# A minibinder against a YARHG domain-containing protein

The binder covers a helical face of a YARHG domain-containing protein from unclassified Bacillota. Nonpolar side chains run along this face, with lysines and an arginine at its edges and an aspartate-rich loop beside it. Every structure and outcome here comes from a predictive model, and no binding was measured.

Target sequence: MDNELFKLYVLAELRYKKHFNNLNDDDLFPSGWYGNKNYQKKIEIICEAIETNTLIVNTKSYLDIIEKNM

Starting binder, 94 residues: ESSISKPVKEKVKDFIKEIVKNADEDNLDDAMKKFANGFTKVVSQSDAENYDDYREYFVDQFAEALREKGFKNADEIIEVVKELLSDIIEILLE

Co-folded model of the target and the binder:
Amino acid sequence: MDNELFKLYVLAELRYKKHFNNLNDDDLFPSGWYGNKNYQKKIEIICEAIETNTLIVNTKSYLDIIEKNM
Amino acid sequence: ESSISKPVKEKVKDFIKEIVKNADEDNLDDAMKKFANGFTKVVSQSDAENYDDYREYFVDQFAEALREKGFKNADEIIEVVKELLSDIIEILLE
């Protein structure tokens, strides 16, 4: 288990939620996105979103709608 | 002097027991994340002076539940979450 990378991921998600003023207990990335334990990629996406002040488009219902219409 | 009311302690205890009850011994990441998110939600609704009391109680209850389940890596996981909750507190106080 990569405990250090896991901790960095949890903290990055917290920083994202604090940055966008939405502290909630929902997962930012649904299960299976970018691999189960690919914390490095998730951290990179979070850091870019904070840096560019851009929300991550990650609601499961939005993705379900896109897939259904394709 | 405890800053955490008995009703809140009971809710936290039940929450943590449920997390560990459903936990996968071979992949505790999900349990640890639910634990950290629950802590953040509870403390963000409380006064900052109480954050350390909440951290101590959350960690104590998680350790107790992990010990009861007999997970082979419980001591390692307990140390990981101790550090994680301290870091969460630092972020919340920024």

Binder helix 2 meets the target's Met1, Phe6 and acidic loop, while helix 4 follows the target's Lys7, Val10, Leu11 and Leu14. Each candidate carries edits to the binder and is compared with the parent sequence, the best design up to that point.

## Methionine 32 to glutamate, glutamate 83 to aspartate, isoleucine 88 to methionine

These edits are predicted to be harmless but bring no gain, so the parent sequence stays. Glu32 keeps the target's Phe6 but loses its Met1. The shorter Asp83 gives up the salt bridge to target Lys7, yet also escapes the like charge of target Glu4, which may compensate. Met88 covers target Leu14 as isoleucine does.

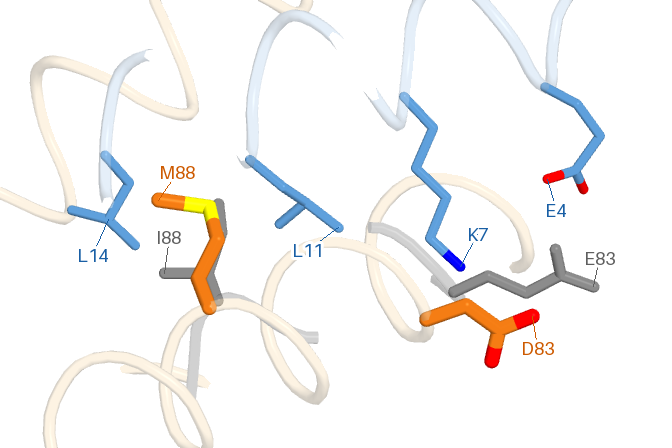
Isoleucine 88 to methionine and glutamate 83 to aspartate near target Glu4, Lys7, Leu11 and Leu14, with old side chains gray, new ones orange and target residues blue. Each close-up shows one of several predicted models, with close polar atoms joined by dashes; the text goes by what most predictions agree on, which may be fewer bonds.

## Aspartate 29 to asparagine, alanine 36 to leucine

By the model, this candidate is less likely to bind, and it is dropped. Asn29 still hydrogen-bonds to target Tyr39 but, being neutral, forms no salt bridge with target Lys37. Leu36 rests against target Val10, which alanine only grazes. The lost charge pair may outweigh that added contact.

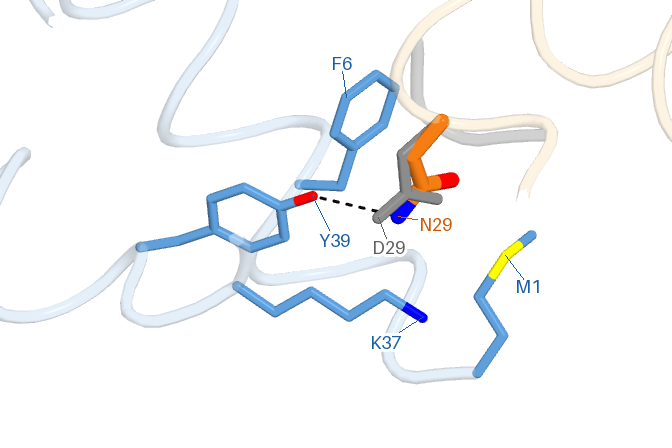
Aspartate 29 to asparagine, with target Met1, Phe6, Lys37 and Tyr39.

## Lysine 33 to leucine, glutamate 83 to asparagine

The predicted effect is neutral, leaving the parent sequence in place. Lys33 lies against the target's Phe6 and Tyr9 and pairs with its Glu13 and Asp27, whereas leucine keeps only Tyr9. Asn83 leaves the interface. These exposed salt bridges may be worth little, since they compete with water.

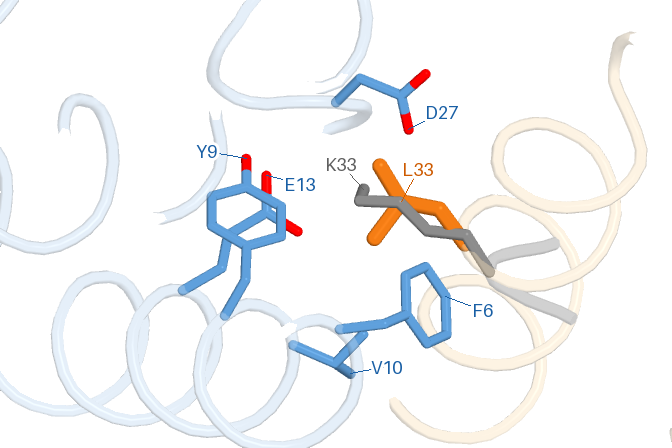
Lysine 33 to leucine, with target Phe6, Tyr9, Val10, Glu13 and Asp27.

## Aspartate 29 to serine, methionine 32 to leucine, leucine 84 to serine

This set is predicted to be very harmful and is discarded. The model cannot place the binder reliably, so the new contacts are unknown. In the parent sequence, Asp29 and Met32 flank target Phe6, and Leu84 sits among target Lys7, Val10 and Leu11. A small polar serine would cover that greasy patch poorly, though any of the edits could contribute.

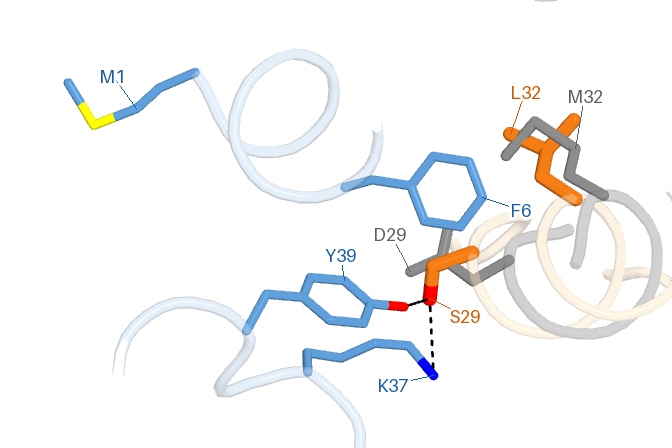
Aspartate 29 to serine and methionine 32 to leucine, with target Met1, Phe6, Lys37 and Tyr39.

## Lysine 13 to alanine, asparagine 37 to arginine, lysine 41 to arginine

The model finds this candidate more likely to bind, and it becomes the parent sequence. Binder Asn37 merely lies against target Asp25, while arginine also forms salt bridges with target Glu13 and Asp27, despite the nearby positive charge of target Lys17. Arg41 keeps the bridge to target Asp25 and adds close contact with it. Binder Lys33 lets go of target Tyr9 and Glu13, and binder position 13, in helix 1, makes no lasting contact either way. Arginine's long reach and broad charged tip plausibly suit the acidic patch, but no edit is tested alone.

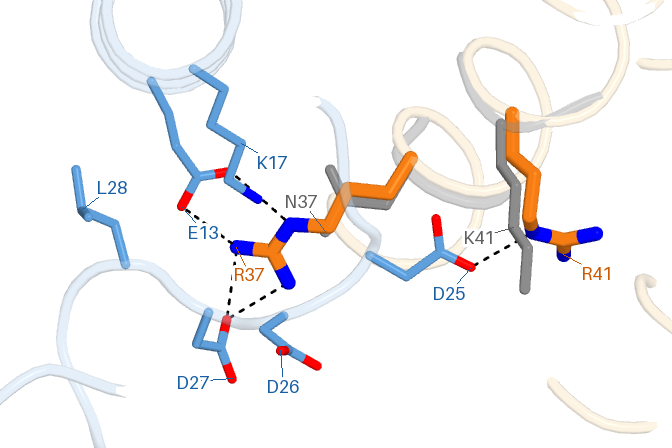
Asparagine 37 to arginine and lysine 41 to arginine, with target Glu13, Lys17, Asp25, Asp26 and Asp27.

## Valine 80 to tyrosine, glutamate 94 to tyrosine

Binding becomes much less likely, by the model, and neither edit is kept. Tyr80 retains valine's contacts with target Asn3 and Lys7 and hydrogen-bonds to their backbone, but binder Glu76 loses its bond to Asn3. At the binder's tail, Tyr94 gives up the salt bridge to target Arg15 and only brushes target Lys18. The lost charge or the bulkier ring at position 80 could be responsible.

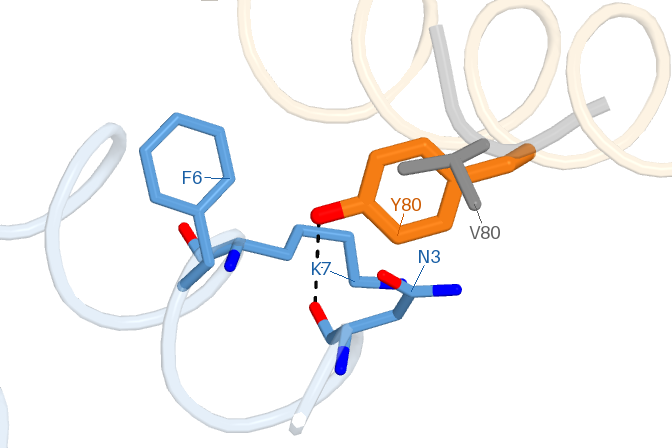
Valine 80 to tyrosine, with target Asn3, Phe6 and Lys7.

## Methionine 32 to valine, lysine 33 to serine, isoleucine 91 to phenylalanine

The combination is predicted to be strongly harmful, and the parent sequence stands. Val32 no longer reaches target Met1, and Ser33 scarcely meets target Phe6. Phe91 lies against target Leu14, Arg15 and Lys18 but loses Leu11 and the backbone hydrogen bond to Lys18. Binder Leu84 also leaves Leu11, suggesting poorer nonpolar coverage by both helices.

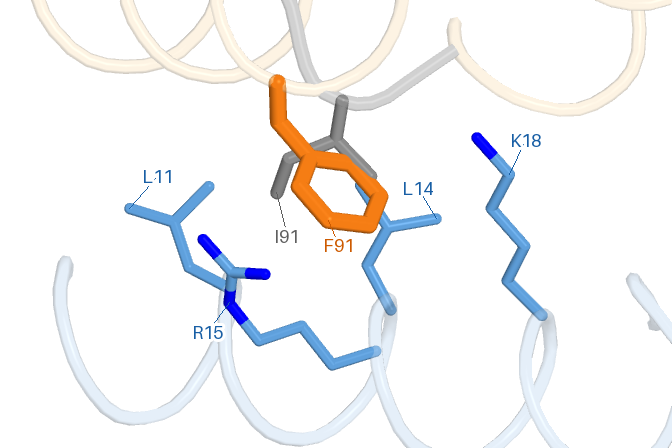
Isoleucine 91 to phenylalanine, with target Leu11, Leu14, Arg15 and Lys18.

## Asparagine 27 to histidine, aspartate 29 to proline, glutamate 94 to alanine

This candidate is less likely to bind, by the model, and is set aside. Binder His27, in a loop, lacks asparagine's hydrogen bond to target Lys37. Pro29 stays against target Met1 and Phe6 but cannot bond to Lys37 or Tyr39. Ala94 makes a backbone bond to target Lys18 while losing the bridge to target Arg15. Leaving these basic residues without partners probably costs the design.

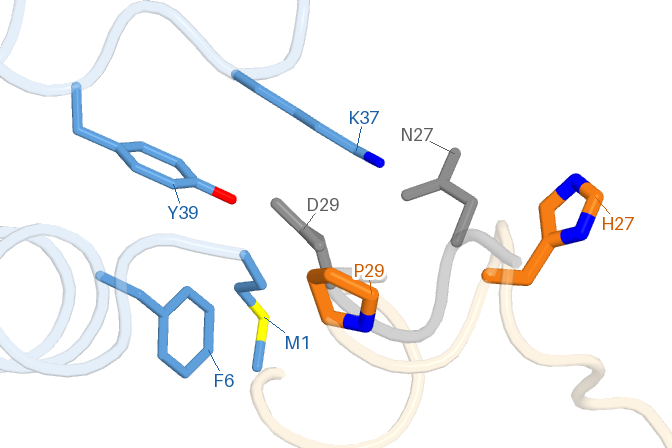
Aspartate 29 to proline and asparagine 27 to histidine, with target Met1, Phe6, Lys37 and Tyr39.

## Glutamate 83 to asparagine, isoleucine 88 to proline

The pair is predicted to be very harmful and is not carried forward. Asn83 trades the salt bridge with target Lys7 for a backbone hydrogen bond. Pro88 touches target Leu11 and Leu14, so missing contact is an unlikely explanation. Asn83 appeared in a neutral candidate earlier, which points toward proline, whose ring interrupts a helix's hydrogen bonding.

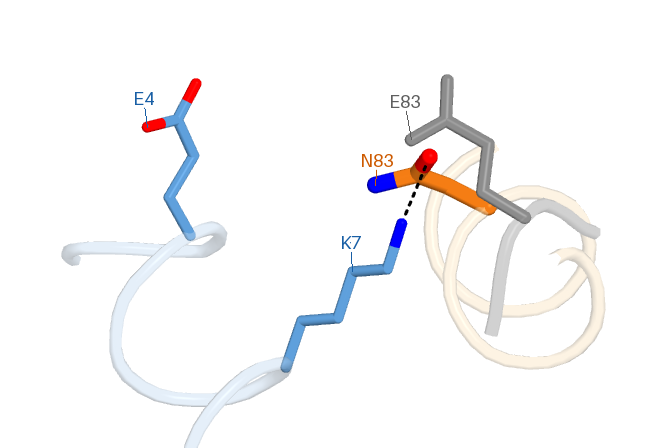
Glutamate 83 to asparagine, with target Glu4 and Lys7.

## Arginine 37 to lysine, glutamate 94 to proline

A harmful effect is predicted, so the parent sequence is unchanged. Binder Lys37 preserves the salt bridges to target Glu13 and Asp27 and bonds to the backbone of target Asp25 and Asp26. Pro94 loses target Arg15 and finds no other partner. The tail shows the clearer loss, although lysine may also fit less closely than arginine.

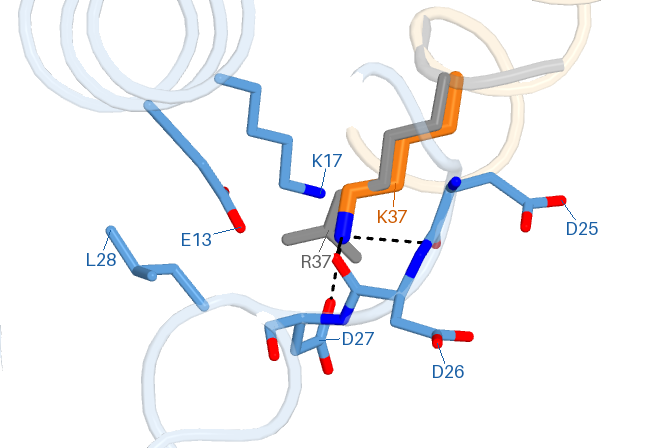
Arginine 37 to lysine, with target Glu13, Lys17, Asp25, Asp26 and Asp27.

## Valine 80 to glycine, isoleucine 88 to glutamate

By the model, these edits make binding far less likely, and both are dropped. Gly80 has no side chain to meet target Asn3 and Lys7, and glycine tends to loosen helices. Glu88 still touches target Leu14 but puts a charge against a nonpolar surface. Both plausibly weaken the fit of helix 4, whose Leu84 also loses target Lys7.

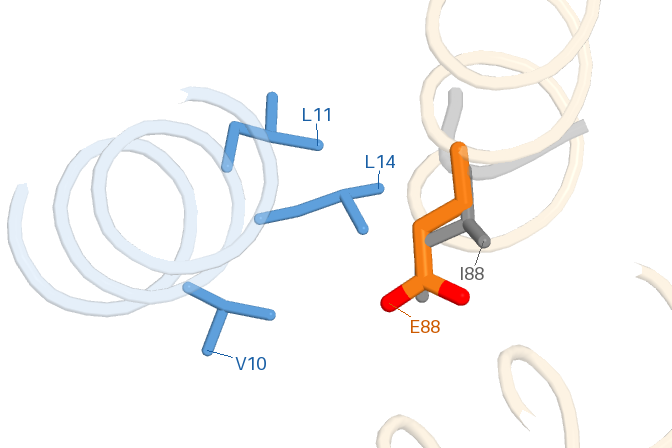
Isoleucine 88 to glutamate, with target Val10, Leu11 and Leu14.

## Arginine 41 to glutamine, isoleucine 91 to proline

The predicted harm is severe, and the candidate is discarded. No trustworthy bound arrangement emerges, so explanations rest on the parent sequence. Glutamine lacks the charge that pairs Arg41 with target Asp25. Proline may distort the end of helix 4, where Ile91 fits among target Leu11, Leu14 and Arg15.

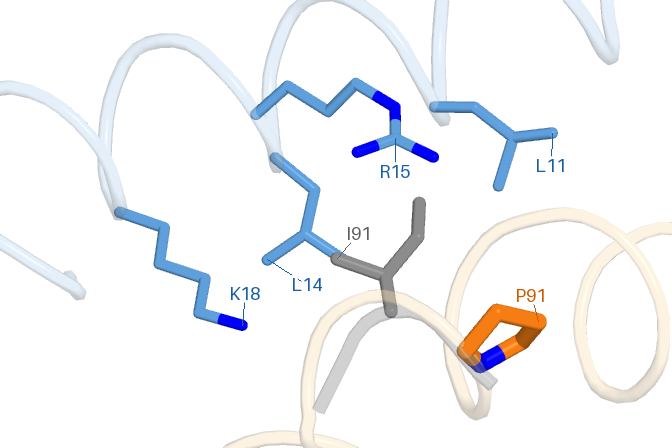
Isoleucine 91 to proline, overlaid on the parent sequence's pose, with target Leu11, Leu14, Arg15 and Lys18.

## Isoleucine 88 to methionine, isoleucine 91 to leucine

These edits are predicted to be harmless, without displacing the parent sequence. Met88 stays on target Leu14. Leu91 keeps isoleucine's contacts, including the backbone bond to target Lys18, and also rests against that residue. This patch seems to accept similar nonpolar chains.

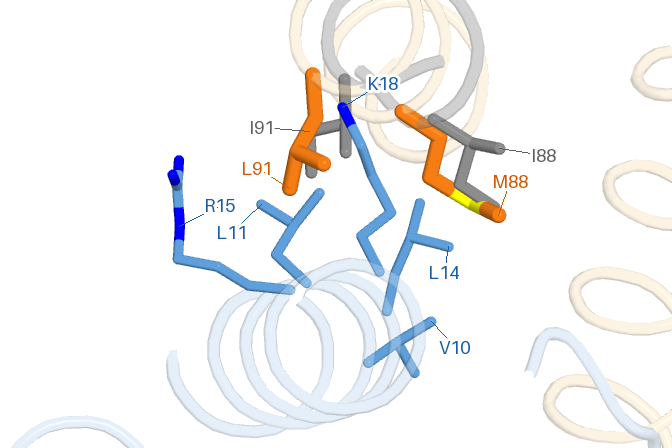
Isoleucine 91 to leucine and isoleucine 88 to methionine, with target Val10, Leu11, Leu14, Arg15 and Lys18.

## Aspartate 29 to proline, glutamate 94 to arginine

The model rates this candidate less likely to bind, and it is not kept. Pro29 again forfeits the bonds to target Lys37 and Tyr39. Arg94 makes a backbone bond to target Lys18 but cannot pair with the like-charged target Arg15. The result fits a preference for acids at these positions without separating their effects.

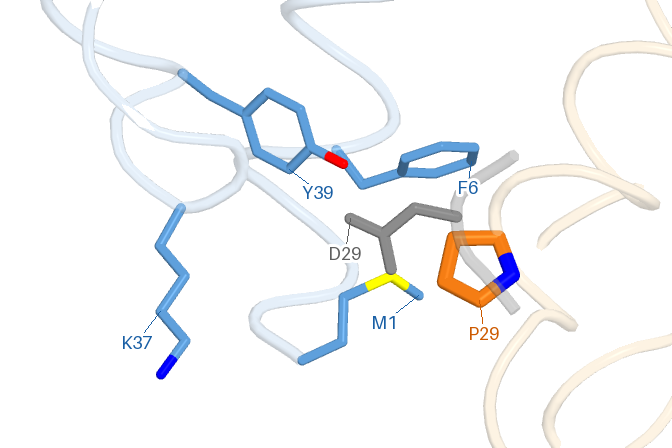
Aspartate 29 to proline, with target Met1, Phe6, Lys37 and Tyr39.

## Lysine 33 to leucine, isoleucine 88 to methionine

Together these edits are predicted to be helpful, and the candidate becomes the parent sequence. Lys33 now touches only target Phe6, whereas leucine covers both Phe6 and Tyr9. Met88 reaches target Val10 as well as Leu14. Binder Leu92 gains target Leu14, and Glu94 a backbone bond to target Lys18.

Both edits appeared separately in neutral candidates, alongside other changes, so neither earns sole credit. With binder Arg37 now serving the target's acids, position 33 may be free to favor nonpolar contact.

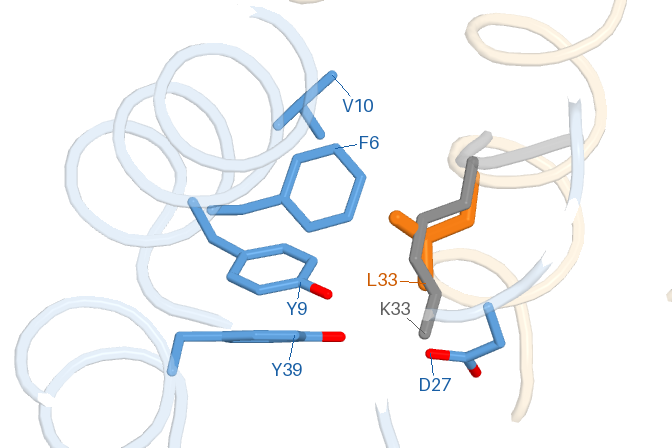
Lysine 33 to leucine, with target Phe6, Tyr9, Val10, Asp27 and Tyr39.

## Methionine 32 to glutamate, aspartate 87 to glutamate

This pair is predicted to be harmful, and the parent sequence is retained. Glu87 keeps target Leu11 and adds a salt bridge to target Lys7. Glu32 loses target Met1, as does binder Asp29, and Leu33 slips off target Tyr9. Disturbed nonpolar contact may be the cause, but Glu32 appeared in a neutral candidate earlier, so the blame is uncertain.

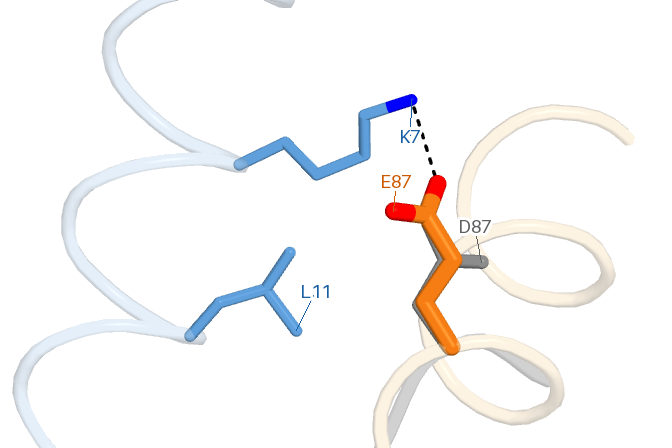
Aspartate 87 to glutamate, with target Lys7 and Leu11.

## The resulting design

The best design carries lysine 13 to alanine, lysine 33 to leucine, asparagine 37 to arginine, lysine 41 to arginine and isoleucine 88 to methionine. By the model, it is far more likely to bind than the starting binder, and its interface is predicted with confidence.

Final binder: ESSISKPVKEKVADFIKEIVKNADEDNLDDAMLKFARGFTRVVSQSDAENYDDYREYFVDQFAEALREKGFKNADEIIEVVKELLSDMIEILLE

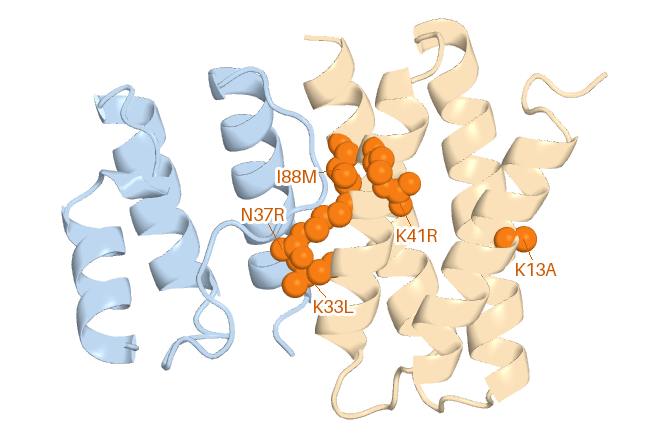
The whole final complex, with the target pale blue, the binder pale orange and side chains that differ from the start as orange spheres.

## What this target wants from a binder

The predictions favor a nonpolar center with complementary charges around it, though edits always come in groups and single positions remain inferences. In the center, binder Met32 and Leu33 cover the target's Met1, Phe6 and Tyr9. Val80 meets target Asn3 and Lys7, while Leu84, Met88 and isoleucine or leucine at 91 cover target Val10, Leu11 and Leu14.

At the edges, the predictions favor arginines at binder positions 37 and 41, facing target Glu13, Asp25 and Asp27. They also favor aspartate at 29, for target Lys37 and Tyr39, and glutamate at 94, for target Arg15. Position 83 appears more forgiving.

The changes to avoid, by the model, are loss of the acids at 29 and 94, proline or glycine in helix 4, polar side chains at 84 or 88, and bulky aromatic rings at 80 or 91.